# Substitutions in a nanobody designed against a DUF2564 protein

The target was a DUF2564 domain-containing protein from Bacillaceae.

Target sequence: MIDDALHALHHAEKAVVDAQGNPGSGEFQRAFQKLQLAKEQIKKHQNDELDPEERHHLDLAAEQAIHLHETLESLEDQGPL

Starting nanobody, numbered sequentially along the chain: QVQLVESGGGLVQAGGSLRLSCVVSGSVENVFAMGWYRQAPGKQRELVAAILGSGYITYVDSVKGRFTISKDNAKKTVYLQMNSLKPEDTADYFCNLQSMRSINDDVWGQGTQVTVSS

Co-folded model of the target and the binder:
């Protein structure tokens, strides 16, 4: 059941958005940690017996996690909005 | 296969210092970040400090001014210098490598215990 992984990814996405809109350095660290937690949940399910739709969503989540790295990297040089 | 080996933990009195080391073995490419996390009994693992592939460094507020993360590329080692240690810094400290290529390339070390006595 991959809902915990998808939920964790949503939490990481929200934290990244918060970091984009918030000047506090604490928001960057929170996003960084939430992304790590999301990746752990996604990896936990990779060997599960999933139906094709669940497998597809898990694969998209894994790819999105990598894109969130790119977003965080871009924030390190820009400072607050 | 990449492996991370931590060392430098131990027992120290409050106000003391320790230096943690994380030695990387294997091929290291496409790195997003390397960092230190800690986990106290009964708590979630939390970020302490990270250094990104770009060289950008970040710390959680509770350790700013006391801890310093650094790296030595020639030795393939990441350090955490911990000064002015407090009992609340007591935890297992884990080195982590996060990949830009795939989440399956992320690596954790086995951890090194830091105990700060009052």
């Amino acid at each position: 059941m991959i809902d915990d992984a998808l939920h964790a990814l949503h939490h990481a996405e929200k934290a990244v958005v918060d970091a984009q809109g918030n000047p506090g350095s604490g928001e960057f660290q929170r996003a960084f940690q939430k992304l790590q937690l999301a990746k752990e949940q996604i990896k936990k399910h990779q060997n599960d017996e999933l139906d094709p739709e669940e497998r597809h969503h898990l694969d998209l989540a894994a790819e999105q996690a990598i894109h969130l790295h790119e977003t965080l990297e871009s924030l390190e040089d820009q400072g607050p909005l | 296969q990449v492996q991370l080996v931590e060392s430098g933990g131990g027992l120290v009195q409050a106000g003391g210092s320790l230096r943690l080391s994380c030695v990387v073995s294997g091929s290291v490419e496409n790195v997003f970040a390397m960092g230190w996390y800690r986990q106290a009994p009964g708590k979630q693992r939390e970020l302490v400090a990270a250094i990104l592939g770009s060289g950008y460094i970040t710390y959680v507020d509770s350790v700013k001014g006391r801890f310093t993360i650094s790296k030595d590329n020639a030795k393939k080692t990441v350090y955490l210098q911990m000064n002015s240690l407090k009992p609340e810094d007591t935890a297992d400290y884990f080195c982590n490598l996060q990949s830009m290529r795939s989440i399956n390339d992320d690596v954790w070390g086995q951890g090194t215990q830091v105990t700060v006595s009052s």

None of these binders was made or assayed, so every structure and binding effect described here is a computed prediction.

## 1. S54W/N104I

The calculation showed no real preference between S54W/N104I and the starting template. Originally, S54 in the binder's CDR2 hydrogen-bonded to target E76, and N104 in CDR3 to target Q46. The candidate bound in a different modelled pose, with W54 against target I42, Q46 and A62 and hydrogen-bonded to D59, while I104 lay on target F32. New hydrophobic contacts may have offset the lost polar ones. The template was kept.

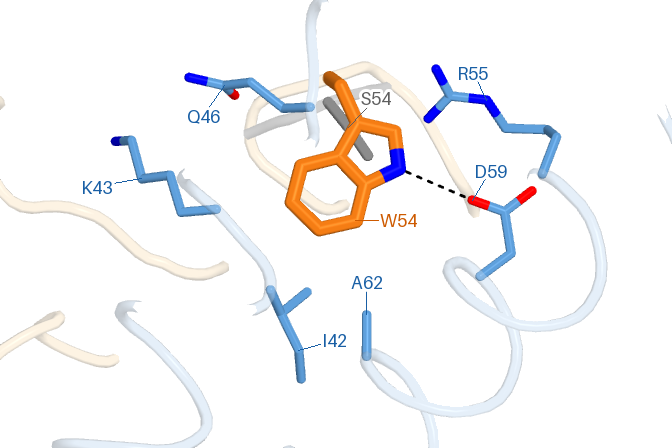
S54W near target I42, Q46, D59 and A62, with the old binder laid onto the new pose, the old side chain in gray, the new one in orange and target residues in blue. Throughout, dashed lines are the polar contacts of just the one model drawn; the text goes by what most predictions agree on, which may be fewer bonds.

## 2. G53S/M100R

G53S/M100R was favored by the calculation and became the template. In CDR3, M100 had rested against target H69, whereas R100 formed a salt bridge with target E73, a good use of arginine's long reach and positive charge. Neither glycine nor serine at CDR2 position 53 held a steady contact, and binder L47 lost its packing against target Q29. The salt bridge was the likeliest source of the gain, though the substitutions were not tried separately.

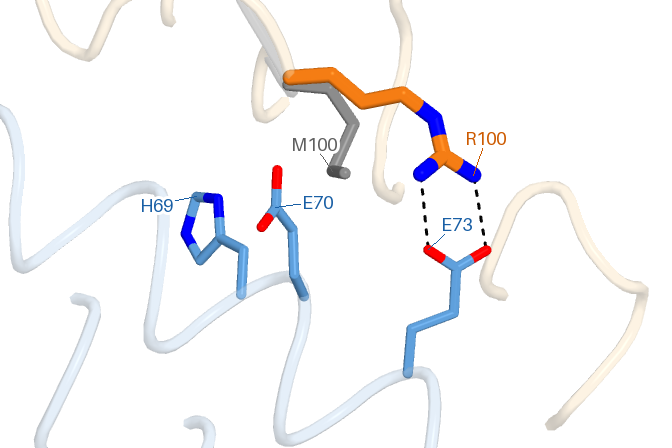
M100R beside target H69, E70 and E73.

## 3. Y59P/D106L

The calculation strongly disfavored Y59P/D106L. In the template, CDR2 residue Y59 only grazed target Q29, while D106 in CDR3 formed a salt bridge with target K39. No reliable pose emerged for the candidate. Leucine cannot pair with a lysine's charge, and proline removes a backbone hydrogen-bond donor, so either could have been responsible.

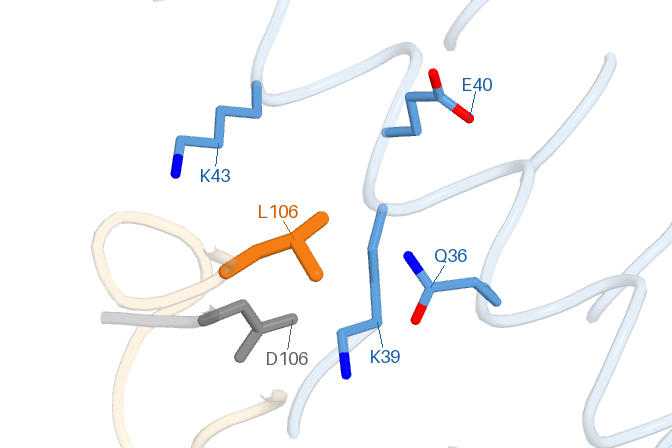
D106L with target Q36, K39, E40 and K43.

## 4. S102A

S102A, in CDR3, was disfavored. Serine and alanine both merely brushed target I66. Nearby, binder I103 lost its packing against I66, and binder D106 gained a backbone hydrogen bond to target K43. Removing the hydroxyl may have shifted the loop, at the expense of its neighbor's hydrophobic fit.

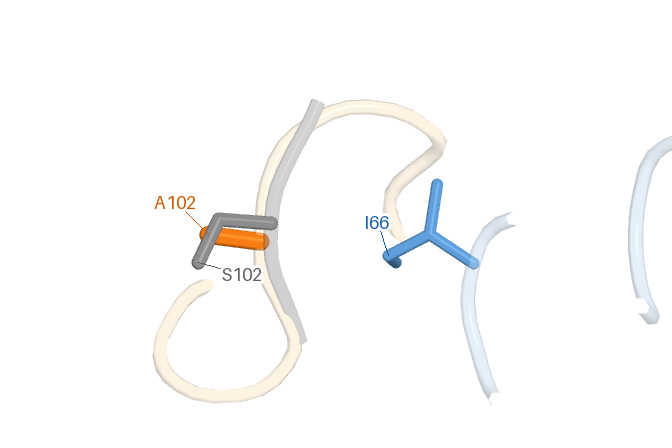
S102A next to target I66.

## 5. N96D/I103S

The CDR3 pair N96D/I103S was heavily disfavored by the calculation. N96 had made no lasting target contact, but I103 had nestled among target K39, I42, K43, A62 and I66. The candidate could not be placed with confidence. A small, polar serine would poorly fill a site lined by hydrophobic residues and lysine stems, although the new charge at 96 could also have contributed.

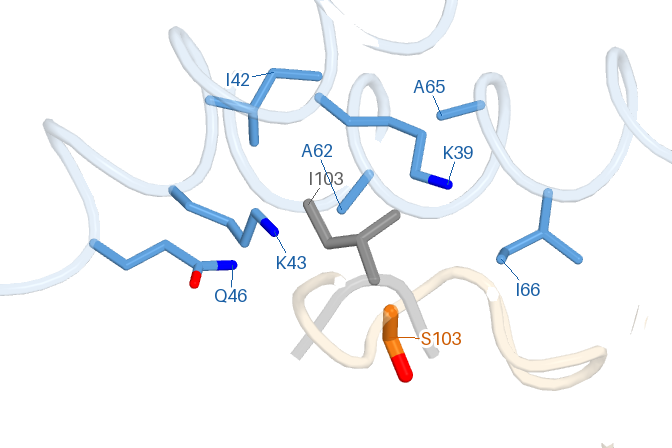
I103S, with the variant laid onto the earlier pose, among target K39, I42, K43, A62 and I66.

## 6. S54G/D106G

With S54G/D106G, the candidate was strongly disfavored. It gave up the side chains that linked binder S54 to target E76 and binder D106 to target K39, and no dependable pose was found. This was another setback involving D106, which pointed toward its charge, though the glycines might also have loosened the loops.

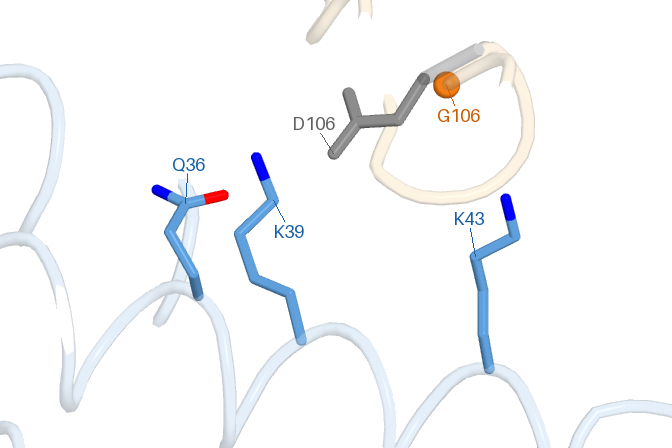
D106G with target Q36, K39 and K43.

## 7. R100K/D106S

R100K/D106S was also disfavored by a wide margin. The template's salt bridges, from R100 to target E73 and from D106 to target K39, were both affected, and the binding mode became uncertain. Lysine retained a positive charge, but serine offered no negative one, so suspicion again fell on position 106 without clearing position 100.

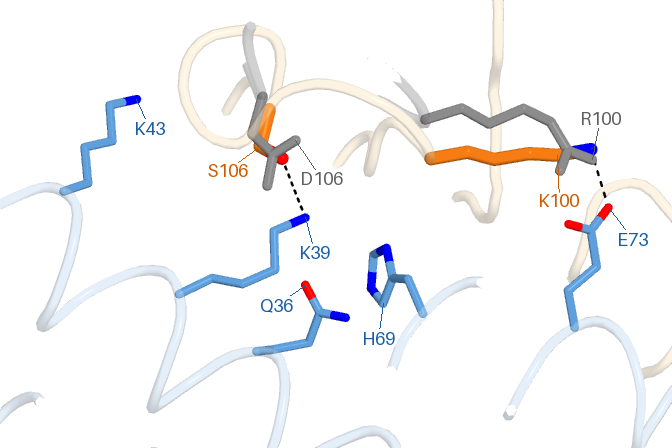
R100K/D106S with target K39, K43, H69 and E73.

## 8. I57T

The calculation was indifferent to I57T. Neither residue at this CDR2 position engaged the target consistently, which fit the lack of effect. The template from candidate 2 stayed in place.

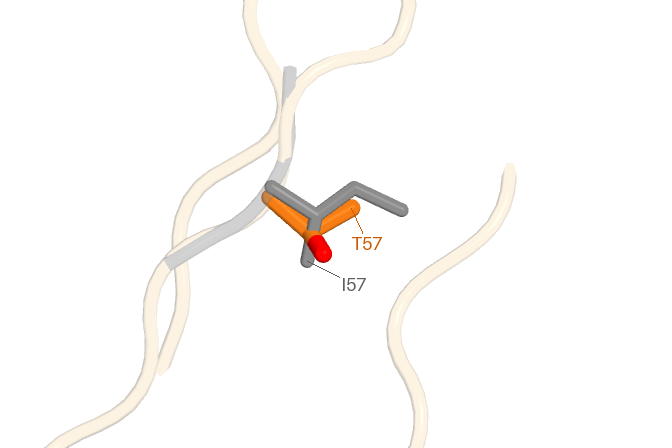
I57T, with no target residue close enough to be drawn.

## 9. S54G/Y56S/I57T/T58V

S54G/Y56S/I57T/T58V, all in CDR2, was favored and became the new template. Previously, S54 had hydrogen-bonded to target E76, Y56 had lain against target F28 and E76, and T58 had touched F28. Now the backbones of G54, G55 and S56 all hydrogen-bonded to E76, as did the S56 side chain, which kept the tyrosine's packing partners. Small residues apparently let the loop close around the carboxylate.

The more hydrophobic V58 packed against target F28, Q29 and F32, and the T57 backbone bonded to Q29. Binder L52 also reached target E76 and binder S53 bonded to target E73, while binder Y37 lost contact with target Q36. The gain belonged to the set as a whole, but it showed that G54 could be accommodated, adding to the suspicion of D106G in candidate 6.

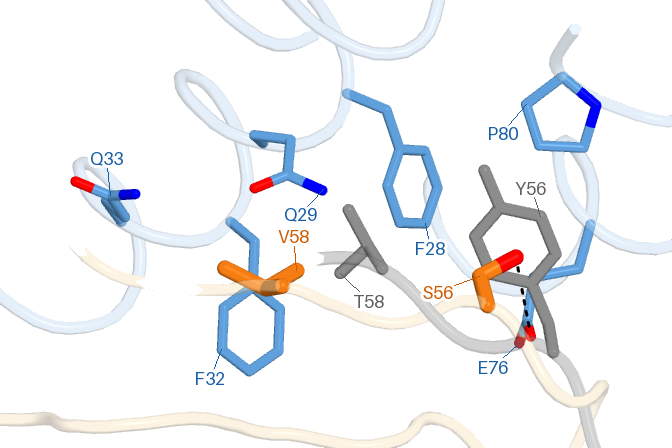
Y56S and T58V with target F28, Q29, F32 and E76.

## 10. F32W

In the binder's CDR1, F32W was disfavored by the calculation. The phenylalanine had packed against target F32, H69, L72 and E73. Tryptophan kept all of these and added L35, so the contacts did not explain the result. The larger ring may have fitted less comfortably.

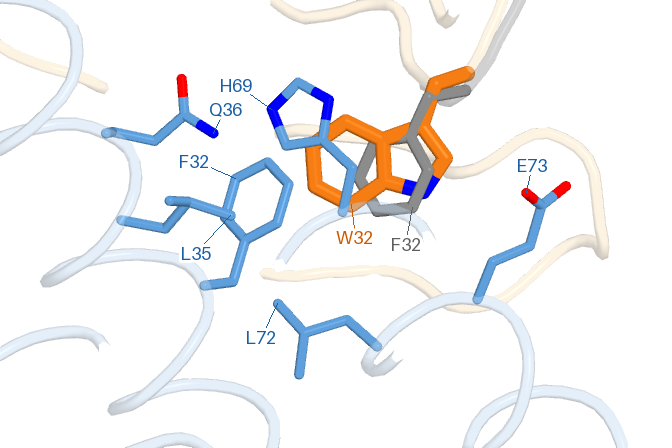
Binder F32W among target F32, L35, H69, L72 and E73.

## 11. S53R/Y59D

S53R/Y59D was neither favored nor disfavored, and was not carried forward. Binder S53 had hydrogen-bonded to target E73, but R53 only skimmed E73 and E76, forming no salt bridge despite its charge. D59 kept the tyrosine's backbone bond to target Q29 but not the one to Q33. A new bond from binder framework residue K64 to Q29 may have compensated.

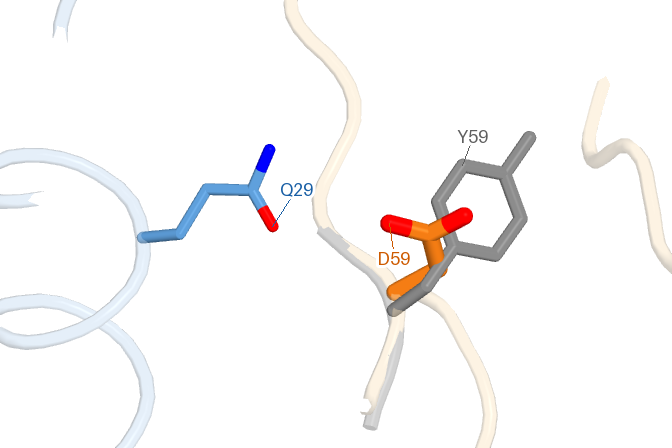
Y59D beside target Q29.

## 12. N30D/A50F

The calculation favored N30D/A50F, which took over as the template. CDR1 position 30 had no stable target contact before or after. In CDR2, both A50 and F50 packed against target F32, but a phenyl ring offers much more nonpolar surface than a methyl group. Fuller coverage of that aromatic residue was a plausible explanation, although an indirect effect of D30 remained possible.

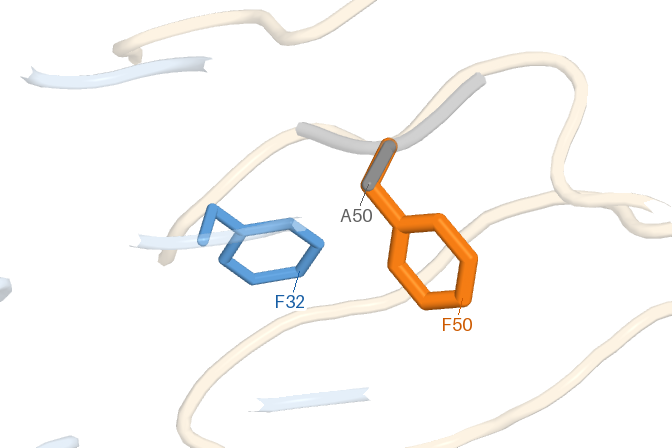
A50F against target F32.

## 13. Q98M/R100A

Q98M/R100A, in CDR3, was sharply disfavored. Q98 had hydrogen-bonded to target Q36 and K39 and touched H69, whereas M98 offered only packing, against target F32 and Q36. A100 lost the salt bridge to target E73 and scarcely reached the surface. Binder F32 also shifted from target I66 and E70 toward target F32 and L72. Nonpolar contact seemed a poor replacement for these polar pairings.

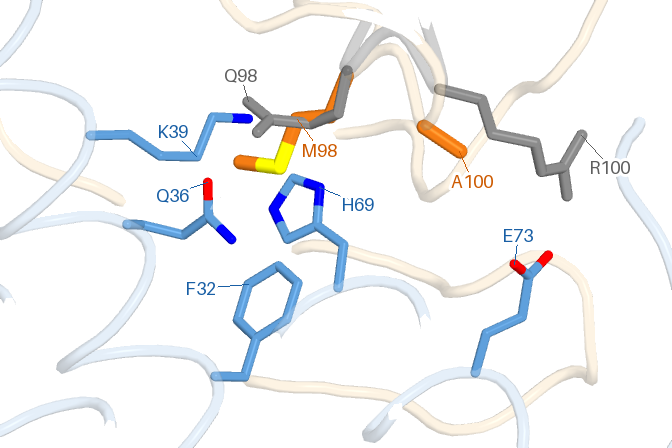
Q98M/R100A with target F32, Q36, K39, H69 and E73.

## 14. F32N/F50L/S56K/Q98N

The combination F32N/F50L/S56K/Q98N was strongly disfavored by the calculation. Binder F32 had spanned target I66, H69, E70 and E73, but N32 retained only H69. L50 still met target F32. K56 lost the serine's hydrogen bonds to target E76, and the shorter N98 bonded to target Q36 but no longer to K39. Binder A33 and L47 also left target F32, and binder L52 left target F28. New contacts from binder Y37, L47 and L52 apparently did not compensate, and no single substitution could be blamed.

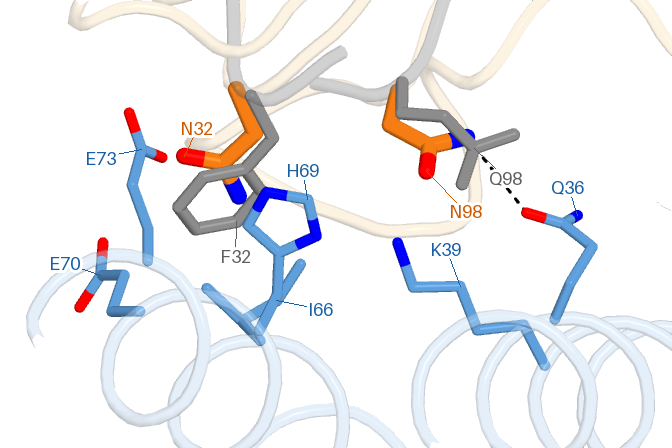
Binder F32N and Q98N with target Q36, K39, I66, H69, E70 and E73.

## 15. F50N

On its own, F50N was disfavored. The asparagine still touched target F32, but a small polar amide is a poorer partner for an aromatic ring. This supported the idea that phenylalanine had contributed to the gain in candidate 12.

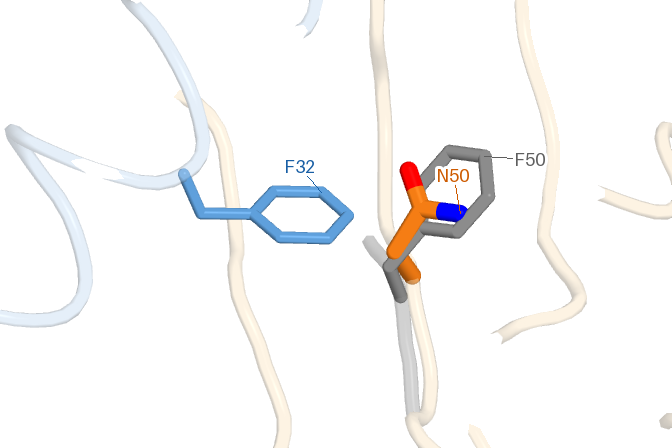
F50N against target F32.

## 16. S56Y/T57I

Restoring the original residues with S56Y/T57I was disfavored by the calculation. Y56 kept the packing against target F28 and E76 and the backbone bond to E76, but lacked the serine's side-chain hydrogen bond. Position 57 went from a glancing contact with target Q29 to no steady contact. Since I57T had been neutral in an earlier template, position 56 was the more likely cause.

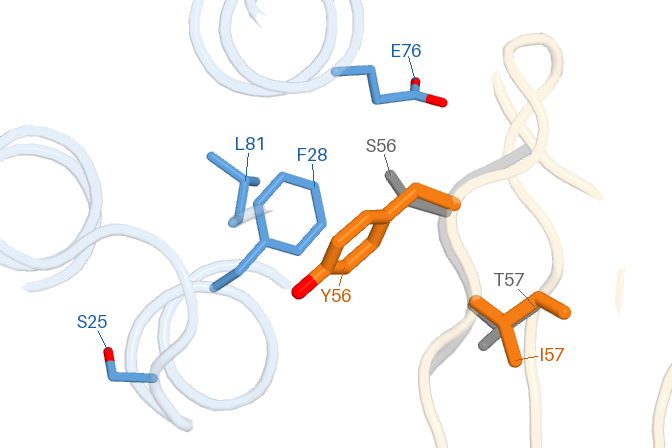
S56Y/T57I with target S25, F28, E76 and L81.

## 17. S99L

S99L, in CDR3, was favored and became the template. S99 had grazed target I66 and L99 only grazed target H69, so the benefit was probably indirect. Binder R100 added packing against target E73 and a backbone hydrogen bond to H69. Binder F32 exchanged target I66 and E70 for target F32, and binder I103 lost contact with I66. Leucine may have reseated the loop to R100's advantage. Losing I66 had also accompanied the decline in candidate 4, so that contact alone could not account for the outcomes.

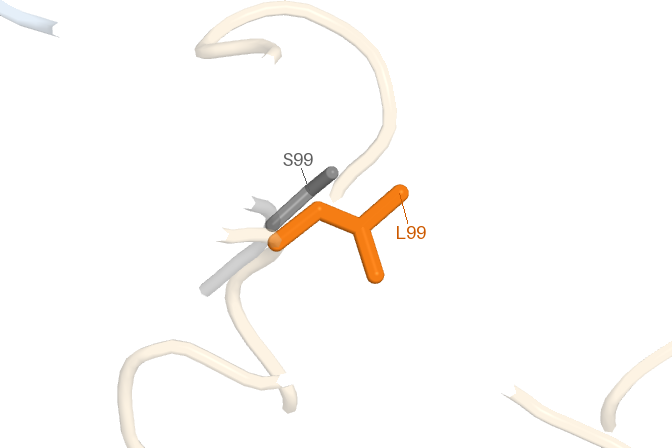
S99L, with no target residue near enough to be drawn.

## 18. R100G/I103L

The calculation heavily disfavored R100G/I103L. G100 lost the arginine's salt bridge and packing with target E73, along with its backbone bond to H69. L103 kept the isoleucine's contacts with target K39, I42 and A62 and added K43 and I66. Elsewhere, binder S53 lost its bond to target E73 and binder V58 left target F28, while binder Y37 bonded to target Q36. Because position 103 remained well packed, losing arginine was the more probable cause.

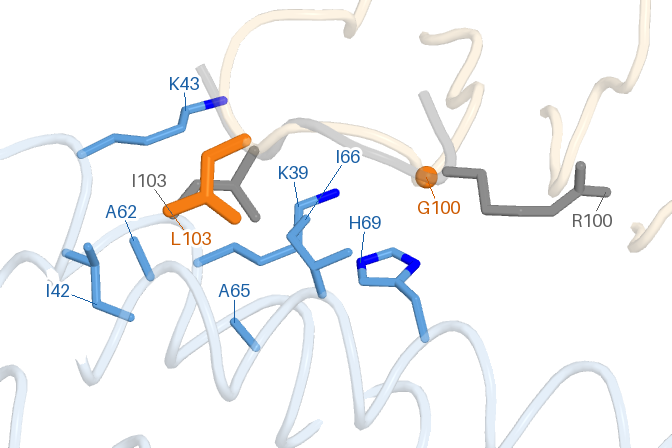
R100G/I103L with target K39, I42, K43, A62, I66 and H69.

## The best design and what the target wants

Candidate 17 was the best overall, carrying N30D/A50F/G53S/S54G/Y56S/I57T/T58V/S99L/M100R. The calculation strongly favored it over the starting nanobody, and its interface was predicted with confidence.

Final sequence: QVQLVESGGGLVQAGGSLRLSCVVSGSVEDVFAMGWYRQAPGKQRELVAFILSGGSTVYVDSVKGRFTISKDNAKKTVYLQMNSLKPEDTADYFCNLQLRRSINDDVWGQGTQVTVSS

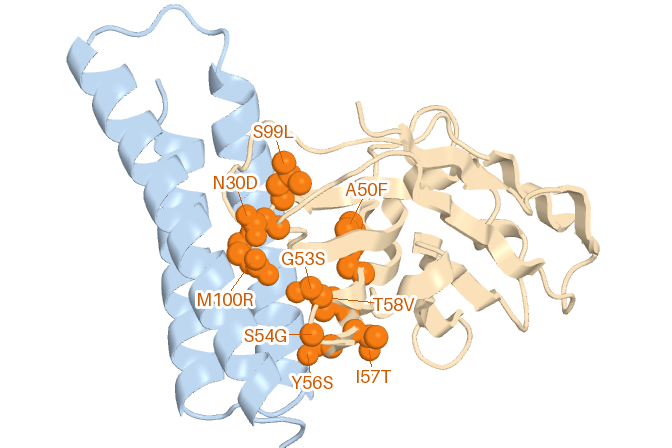
The whole final complex, with the target in pale blue, the binder in pale orange and the side chains that differ from the start as orange spheres.

The predictions favor hydrophobic cover for target F28 and F32, supplied by binder F50, L52 and V58, with phenylalanine at binder position 32 reaching across to target H69 and E73. They favor a compact G54–G55–S56 turn that hydrogen-bonds to target E76, and retain backbone bonds from binder T57 and Y59 to target Q29.

In CDR3, the predictions favor arginine at 100 for target E73, glutamine at 98 for target Q36 and K39, and leucine at 99, probably to shape the loop. Position 103 appears to need a hydrophobic side chain against target I42 and A62. Position 106 appears to need an acidic one, which paired with target K39 early on and K43 in the final design. The evidence for 98, 100, 103 and 106 came entirely from combined substitutions.

The predictions argue against removing the charges at binder positions 100 and 106, placing small polar residues at 50 or 103, returning a bulky residue to 56, or introducing F32W or S102A.